Editing a minibinder against SarZ

The target is the HTH-type transcriptional regulator SarZ: MTKTSDKVLCLENQLCFPLYACAKEVVRKYRKPLEELNLTYTQYIVMMALWQAGDLTEGEIGKCVHLDSGTLAPLLKRLEKQGMITRGRSEKDERKLVIKLTDEGQALKEKAKKVPAQMKGCLNLSDEEKTQLKKLLDKAMQGIGEE

The starting binder: SAIDAAYEFLARESAGNPPIGLFFQALLRRIEEEGLPVTEENARRIYRRLLREELAEAYDYGGPSMVRELREERERMFARFLRYLRREAR

Structure prediction before any mutation:
């Protein structure tokens, strides 16, 4: 009758599911390395943005890590309780929340430098394949995030 | 101020690629920490130092091919930033 009723919906043909599955398994492998830092994966990514750029607004962090404010705010409160960051209003725009590293949060970067080595070999891909994968992921993410 | 305007320019130009924005925010932060004016000469000096550090890390993740890709991205954005600085110096 209609062509749309005949779709098989074969899991093997899906592109989105392998992407989800790989990401989930990679995040699970971060658990042991990050345990020594007392960080979840998402907290680690947020800390990395701050280590790289210094002070950031909550909005700037949210864009970099692809989290909305409803998810990000509780994460930042926990990091503040752990003594890693402080949160305050921007002097330039009091509507904006500015996130700053504490001395302890800045010092944690040195311990975190071990994590890349502990994750080496997590993806069994050649250097060229890793580079191409990153390019494709960046391209795909750009299209998804334009809304 | 000149530094604030530079931050705004870089935020606008990197809106479609947040990770490259972090690199250039780090560049401006380093200029501020060293007490330097935001000039083409100072931006070039700090850029070269930061790029060397970032590319060394990129090598650990994906070897020479990753270094090539990231360098090309940074150079394109830095060229735009230098043109901005030249215009503001007038």
């Amino acid at each position: 009758m209609t062509k749309t009723s005949d779709k098989v919906l074969c899991l093997e043909n899906q592109l989105c599911f392998p992407l989800y599955a790989c990401a989930k398994e990679v995040v699970r492998k971060y658990r042991k390395p990050l345990e020594e830092l007392n960080l979840t994966y998402t907290q680690y990514i947020v800390m990395m943005a701050l280590w790289q750029a210094g002070d950031l607004t909550e909005g700037e962090i949210g864009k970099c890590v692809h989290l909305d404010s409803g998810t990000l705010a509780p994460l930042l409160k926990r990091l503040e309780k752990q003594g890693m960051i402080t949160r305050g209003r921007s002097e330039k725009d009091e509507r904006k929340l500015v996130i700053k590293l504490t001395d302890e949060g800045q010092a944690l970067k040195e311990k975190a430098k071990k994590v890349p080595a502990q994750m080496k070999g997590c993806l069994n891909l050649s250097d060229e394949e890793k580079t191409q994968l990153k390019k494709l992921l960046d391209k795909a993410m750009q299209g998804i995030g334009e809304e | 101020s000149a530094i604030d305007a530079a931050y705004e320019f870089l935020a606008r130009e990197s809106a479609g690629n947040p990770p490259i924005g972090l690199f250039f925010q780090a560049l401006l932060r380093r200029i501020e920490e060293e007490g330097l004016p935001v000039t083409e000469e100072n931006a070039r000096r700090i850029y070269r130092r930061l790029l060397r550090e970032e590319l060394a890390e990129a090598y650990d993740y994906g070897g020479p091919s990753m270094v090539r890709e990231l360098r090309e991205e940074r150079e394109r954005m830095f060229a735009r930033f230098l043109r901005y600085l030249r215009r503001e110096a007038r």

All structures and changes in binding described here are computed predictions, not laboratory measurements.

1. What does M66→L do? In the binder's fourth helix, M66 rests against the target's K134 and makes a backbone hydrogen bond to its T131. Prediction: the mutant ranks worse than the starting binder, which remains the working design. No reliable binding pose emerges. Leucine is also hydrophobic, but it is shorter and branched, so it may not lie along the target's lysine as flexible methionine does.

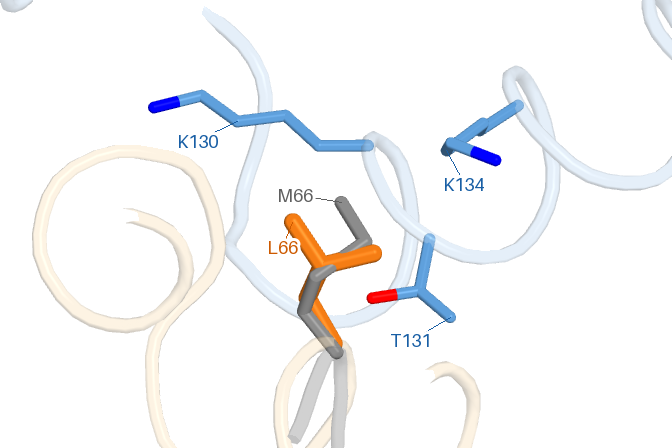
M66→L near the target's K130, T131 and K134, with the old side chain in gray, the new one in orange and target residues in blue. Each close-up shows one of several predicted models, with close polar atoms joined by dashes; the text counts only contacts that most of the models share.

2. How does R29→I fare? R29, in the binder's second helix, lies against the target's A53 and G54 and hydrogen-bonds to the backbone of A53. Prediction: it ranks worse and is dropped. The mutant cannot be placed on the target with confidence. Isoleucine's side chain has neither arginine's reach nor its hydrogen-bond donors, and either loss could matter.

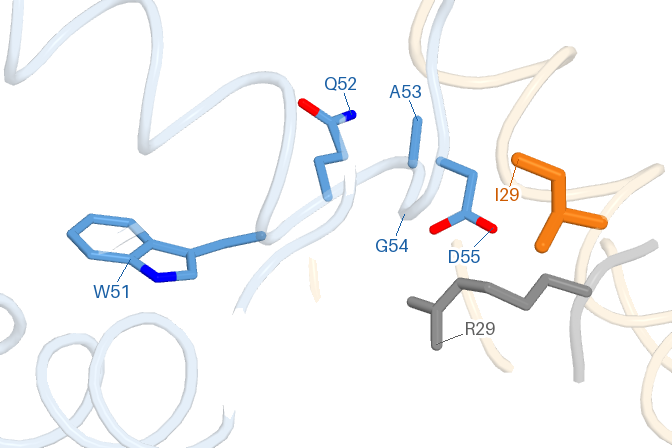
R29→I beside the target's stretch from W51 to D55.

3. What happens with E69→D? The binder's E69, in helix 4, packs against the target's T131 and forms a salt bridge with its K135. Prediction: a worse ranking, so glutamate stays. The pose is again uncertain. Aspartate keeps the charge but is one carbon shorter, which suggests that this position needs enough length to reach the target helix.

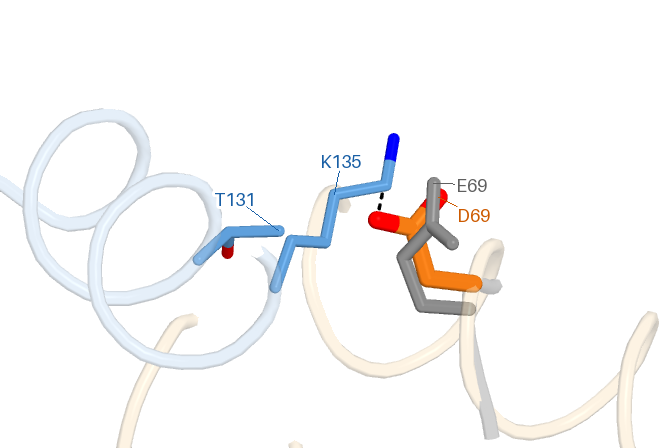
E69→D with the target's T131 and K135.

4. What about S65→K/L70→F, both in binder helix 4? S65 sits against the target's T131, hydrogen-bonding to it and to the backbone of D127, while L70 only grazes the target's K134. Prediction: the pair ranks worse and is set aside. There is no dependable pose to inspect. Lysine removes a small hydroxyl from a close contact and phenylalanine adds bulk nearby, but the blame cannot be assigned to either alone.

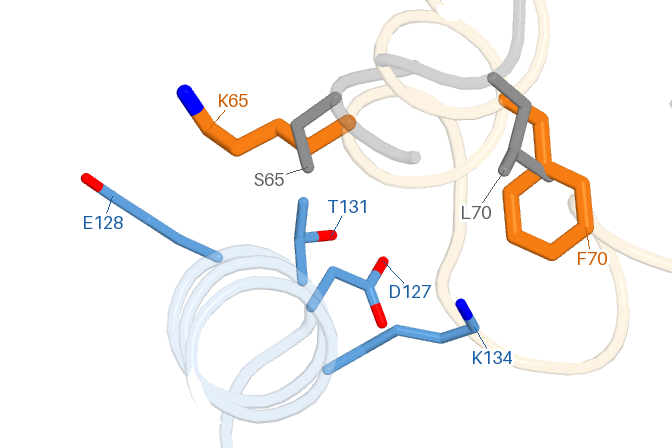
S65→K/L70→F with the target's D127, E128, T131 and K134.

5. What comes of P64→R? The proline starts the binder's fourth helix and just brushes the target's D127. Prediction: the ranking is about the same, and the edit is not kept. Arginine could in principle pair with that aspartate, but it finds no lasting partner. Elsewhere, binder M66 gains contact with target K130, while binder L22 and Q25 lose their respective contacts with target A53 and E60.

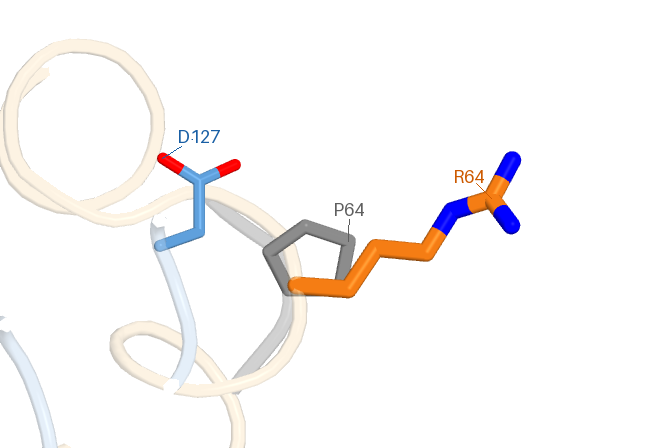
P64→R near the target's D127.

6. How does E69→Y compare? This replaces the binder glutamate that leans on the target's T131 and pairs with its K135. Prediction: the mutant ranks better and becomes the working design. Y69 packs against the target's T131, K134 and K135 and hydrogen-bonds to D138, and binder M66 also picks up target K130. The salt bridge is evidently dispensable. A long aromatic side chain can cover the hydrocarbon stems of the lysines and still offer a polar tip. Together with the aspartate result, this suggests that reach and packing matter more here than negative charge.

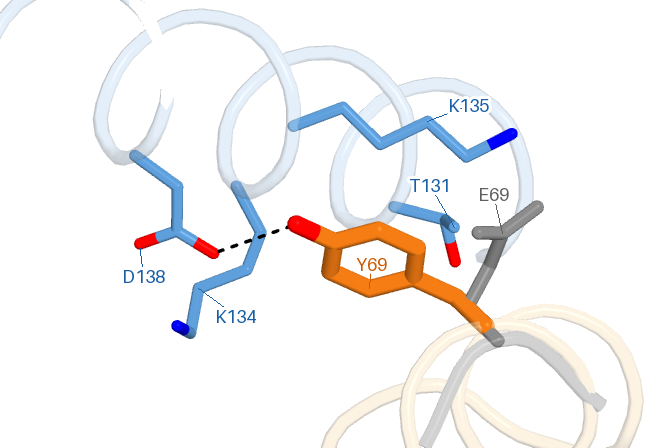
E69→Y with the target's T131, K134, K135 and D138.

7. What is the effect of P64→A? In the current working design, this binder proline has no consistent contact with the target. Prediction: the ranking hardly moves, and proline stays. Alanine makes no consistent contact either. With both a long charged residue and a small one tolerated, position 64 seems to contribute little to the interface.

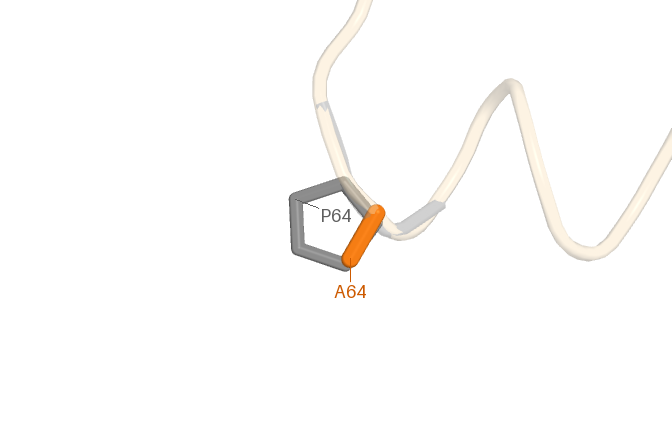
P64→A, with no target residue close enough to draw.

8. Where does A26→F leave the design? A26, in binder helix 2, lightly touches the target's Q52 and A53. Prediction: it ranks worse, so alanine is retained. The new ring packs against target Q52, but binder R29 loses its packing on target A53. The likely explanation is that a bulky residue here disturbs the fit of its neighbors, costing more than its own contact adds.

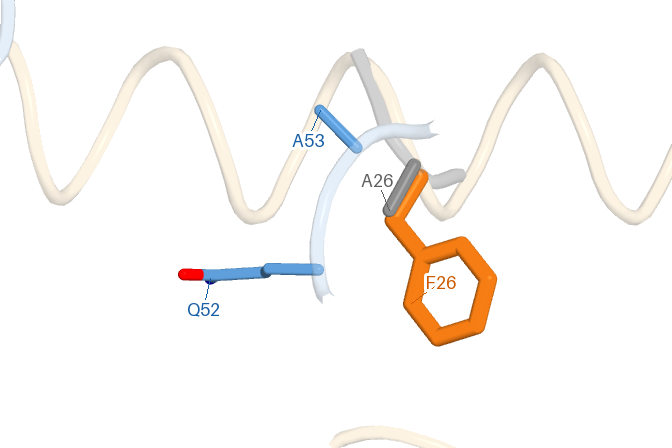
A26→F beside the target's Q52 and A53.

9. What follows from M66→E? The binder's methionine now packs against the target's K130 and K134, and its backbone still hydrogen-bonds to T131. Prediction: this mutant ranks far worse and is discarded. No convincing pose is found, even though an acid between lysines might look attractive. Since leucine also ranks worse, the site probably favors methionine's particular combination of length, flexibility and nonpolar surface.

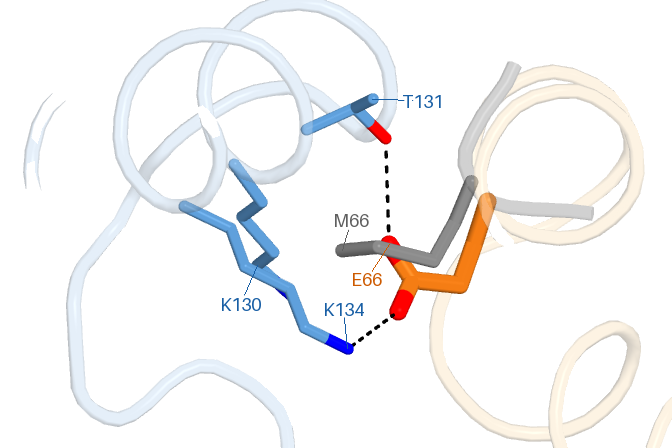
M66→E with the target's K130, T131 and K134.

10. How does Y7→R/R74→Y/A79→L turn out? Y7 is in the binder's first helix and the other two are in its fourth, and none is in steady contact with the target. Prediction: the combination ranks better, and all three edits enter the working design. The new residues make no steady target contacts either. Binder M66 gains packing on target T131, binder Q25 loses its hydrogen bond to target E60, and binder E73 no longer sits close to the like charge of target D138. Relief of that repulsion may help, but the contacts do not show which edit is responsible.

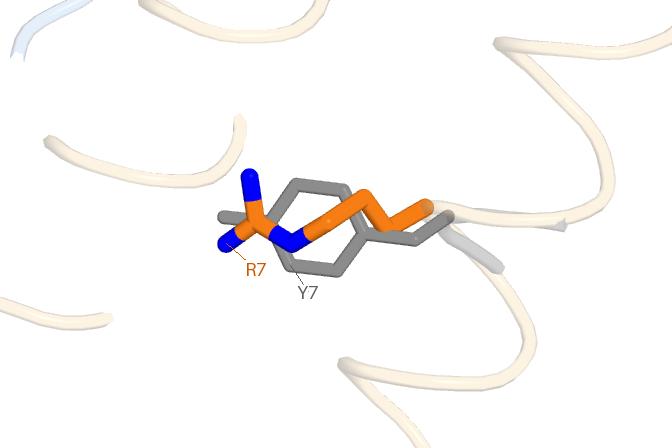
Y7→R, with no target residue near enough to be shown.

11. What does I20→V change? I20 belongs to binder helix 2 and has no lasting contact with the target. Prediction: the mutant ranks worse, and isoleucine is kept. Valine makes no lasting contact either, but binder L22 loses its packing on target A53. Removing a carbon may alter how the helix sits within the binder, though the contacts alone do not establish that.

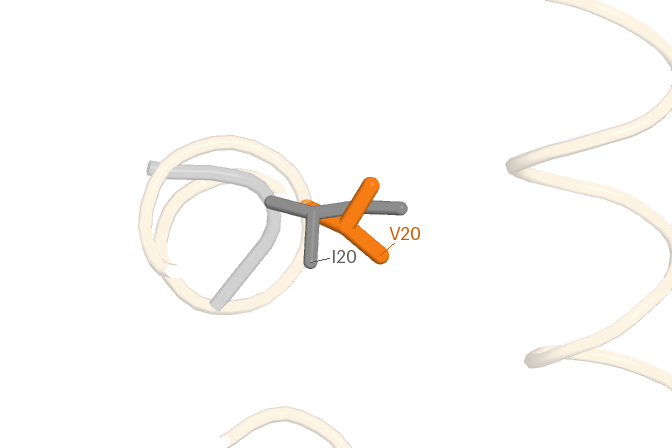
I20→V, with no target residue within drawing range.

12. And E54→Y? From the binder's third helix, E54 hydrogen-bonds to the target's Q52. Prediction: it ranks better and is carried forward. Tyrosine also hydrogen-bonds to Q52, so that interaction does not require a charge. Meanwhile, binder L22 loses packing on the target's A53 and L56. These contacts offer no clear reason for the improvement.

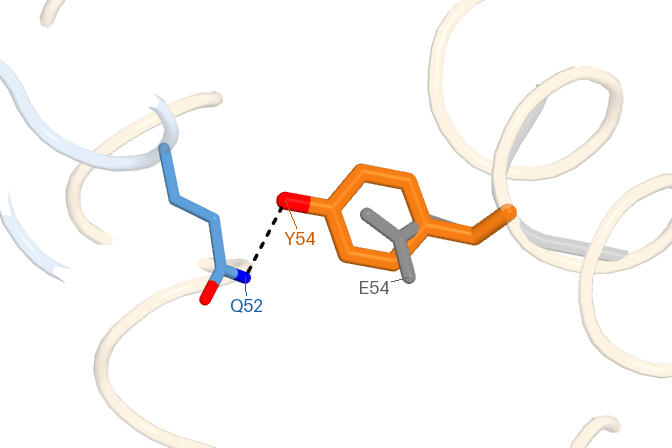
E54→Y with the target's Q52.

13. What happens with P18→G/Q25→L, both in binder helix 2? P18 rests on the target's K63 and C64, and Q25 now packs against its A53. Prediction: the pair ranks better, giving a new working design. G18 makes a backbone hydrogen bond to target H66, while L25 only skims the target's A53, L56, E60 and C64. The binder's first helix also engages: R7 hydrogen-bonds to the backbone of target D55 and forms a salt bridge with E60, and binder E8 pairs with target K96. Glycine frees a backbone that proline constrains, which may let the binder settle differently, but neither edit is tested alone.

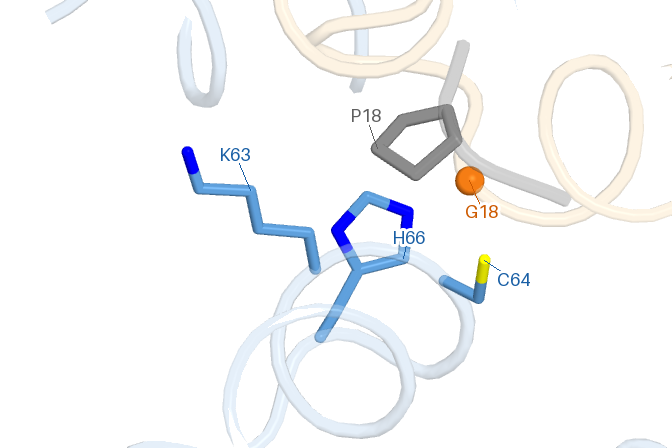
P18→G with the target's K63, C64 and H66.

14. How does A26→L fare? The binder's alanine now packs directly against the target's A53. Prediction: the mutant ranks far worse and is not adopted. Leucine contacts both Q52 and A53 on the target, yet binder R7 loses its hydrogen bond to target D55, and binder Y69 loses packing on target D138. As with phenylalanine, extra bulk probably pushes the partners out of register, here with effects on distant parts of the interface.

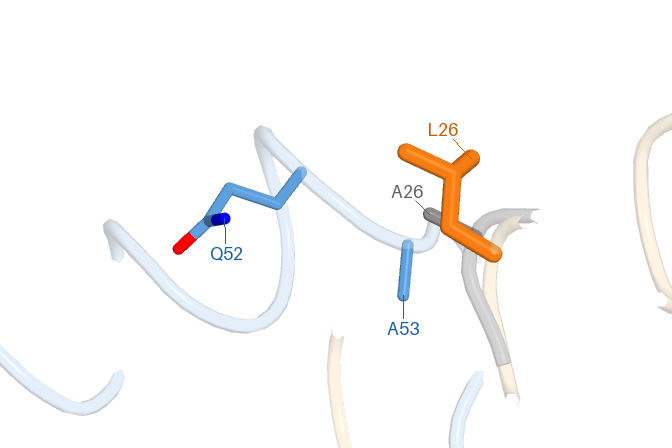
A26→L next to the target's Q52 and A53.

15. What is the result of L22→W? L22, in binder helix 2, nestles against the target's A49, Q52 and C64. Prediction: a far worse ranking, so leucine stays. Tryptophan touches the same residues. The binder's L25 and Y61 gain packing on the target's A53 and P116, respectively, and its R29 gains a hydrogen bond to the backbone of target W51. However, the binder's R7–D55 and G18–H66 hydrogen bonds to the target disappear, as does the salt bridge from its E8 to target K96. The large ring seems to shift the binder away from these polar partners.

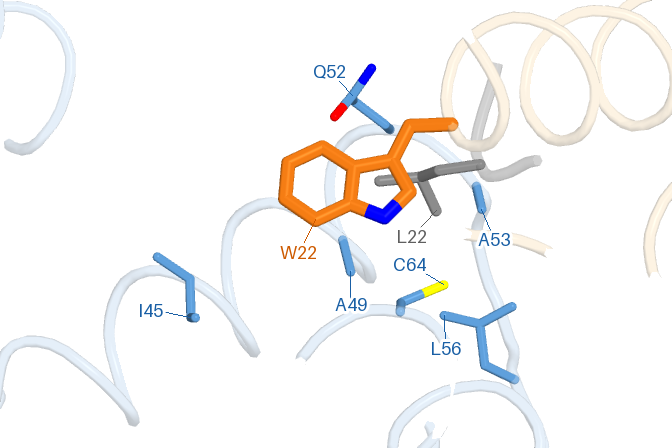
L22→W among the target's I45, A49, Q52, A53, L56 and C64.

16. What about A15→T/G63→Y? Both positions are in binder loops, where A15 grazes the target's Q142 and G63 its D127. Prediction: the pair ranks worse and is left out. T15 packs against target G145, Y63 against target D127 and K130, and binder L25 against target E60. In exchange, binder Y54 loses its hydrogen bond to target Q52, and binder M66 and Y69 lose packing on target K130 and T131, respectively. The added bulk may displace more useful contacts, although the two edits cannot be separated.

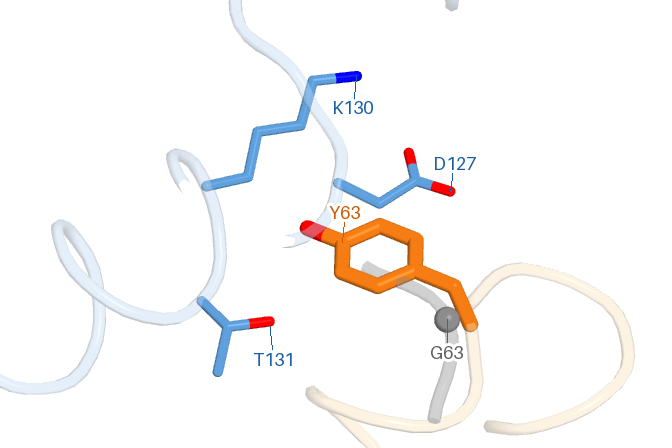
G63→Y with the target's D127, K130 and T131.

The best design overall is mutant 13, which carries Y7→R/P18→G/Q25→L/E54→Y/E69→Y/R74→Y/A79→L. It ranks far better than the starting binder and has a confidently predicted interface.

Its sequence: SAIDAAREFLARESAGNGPIGLFFLALLRRIEEEGLPVTEENARRIYRRLLREYLAEAYDYGGPSMVRYLREEYERMFLRFLRYLRREAR

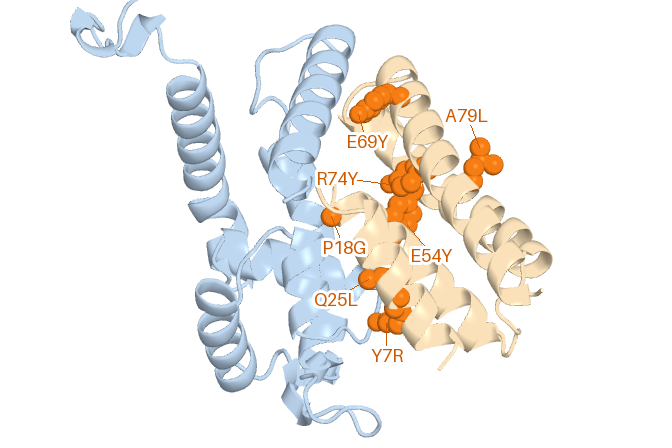
The whole final complex, with the target in pale blue, the binder in pale orange and side chains that differ from the start as orange spheres.

What does SarZ want from a binder? Along the target helix bearing K130, T131, K134, K135 and D138, the predictions favor long side chains that pack against the lysines: methionine at binder position 66 and tyrosine at 69, whose hydroxyl can reach D138. The small, polar S65 sits beside them, hydrogen-bonded to target T131.

Around the target's A49, Q52, A53, G54 and C64, they favor a close fit, with a medium-sized leucine at binder position 22, a small alanine at 26, a long arginine at 29 and a tyrosine at 54 that hydrogen-bonds to Q52. The binder's R7, E8 and G18 add modelled polar links to the target's D55, E60, K96 and H66, though their individual worth is untested.

The predictions argue against extra bulk at binder positions 22 and 26, leucine or glutamate at 66, aspartate at 69, isoleucine at 29 and trimming I20 to valine. Position 64 appears tolerant. A larger side chain that gains a local contact tends to rank worse when established contacts elsewhere give way.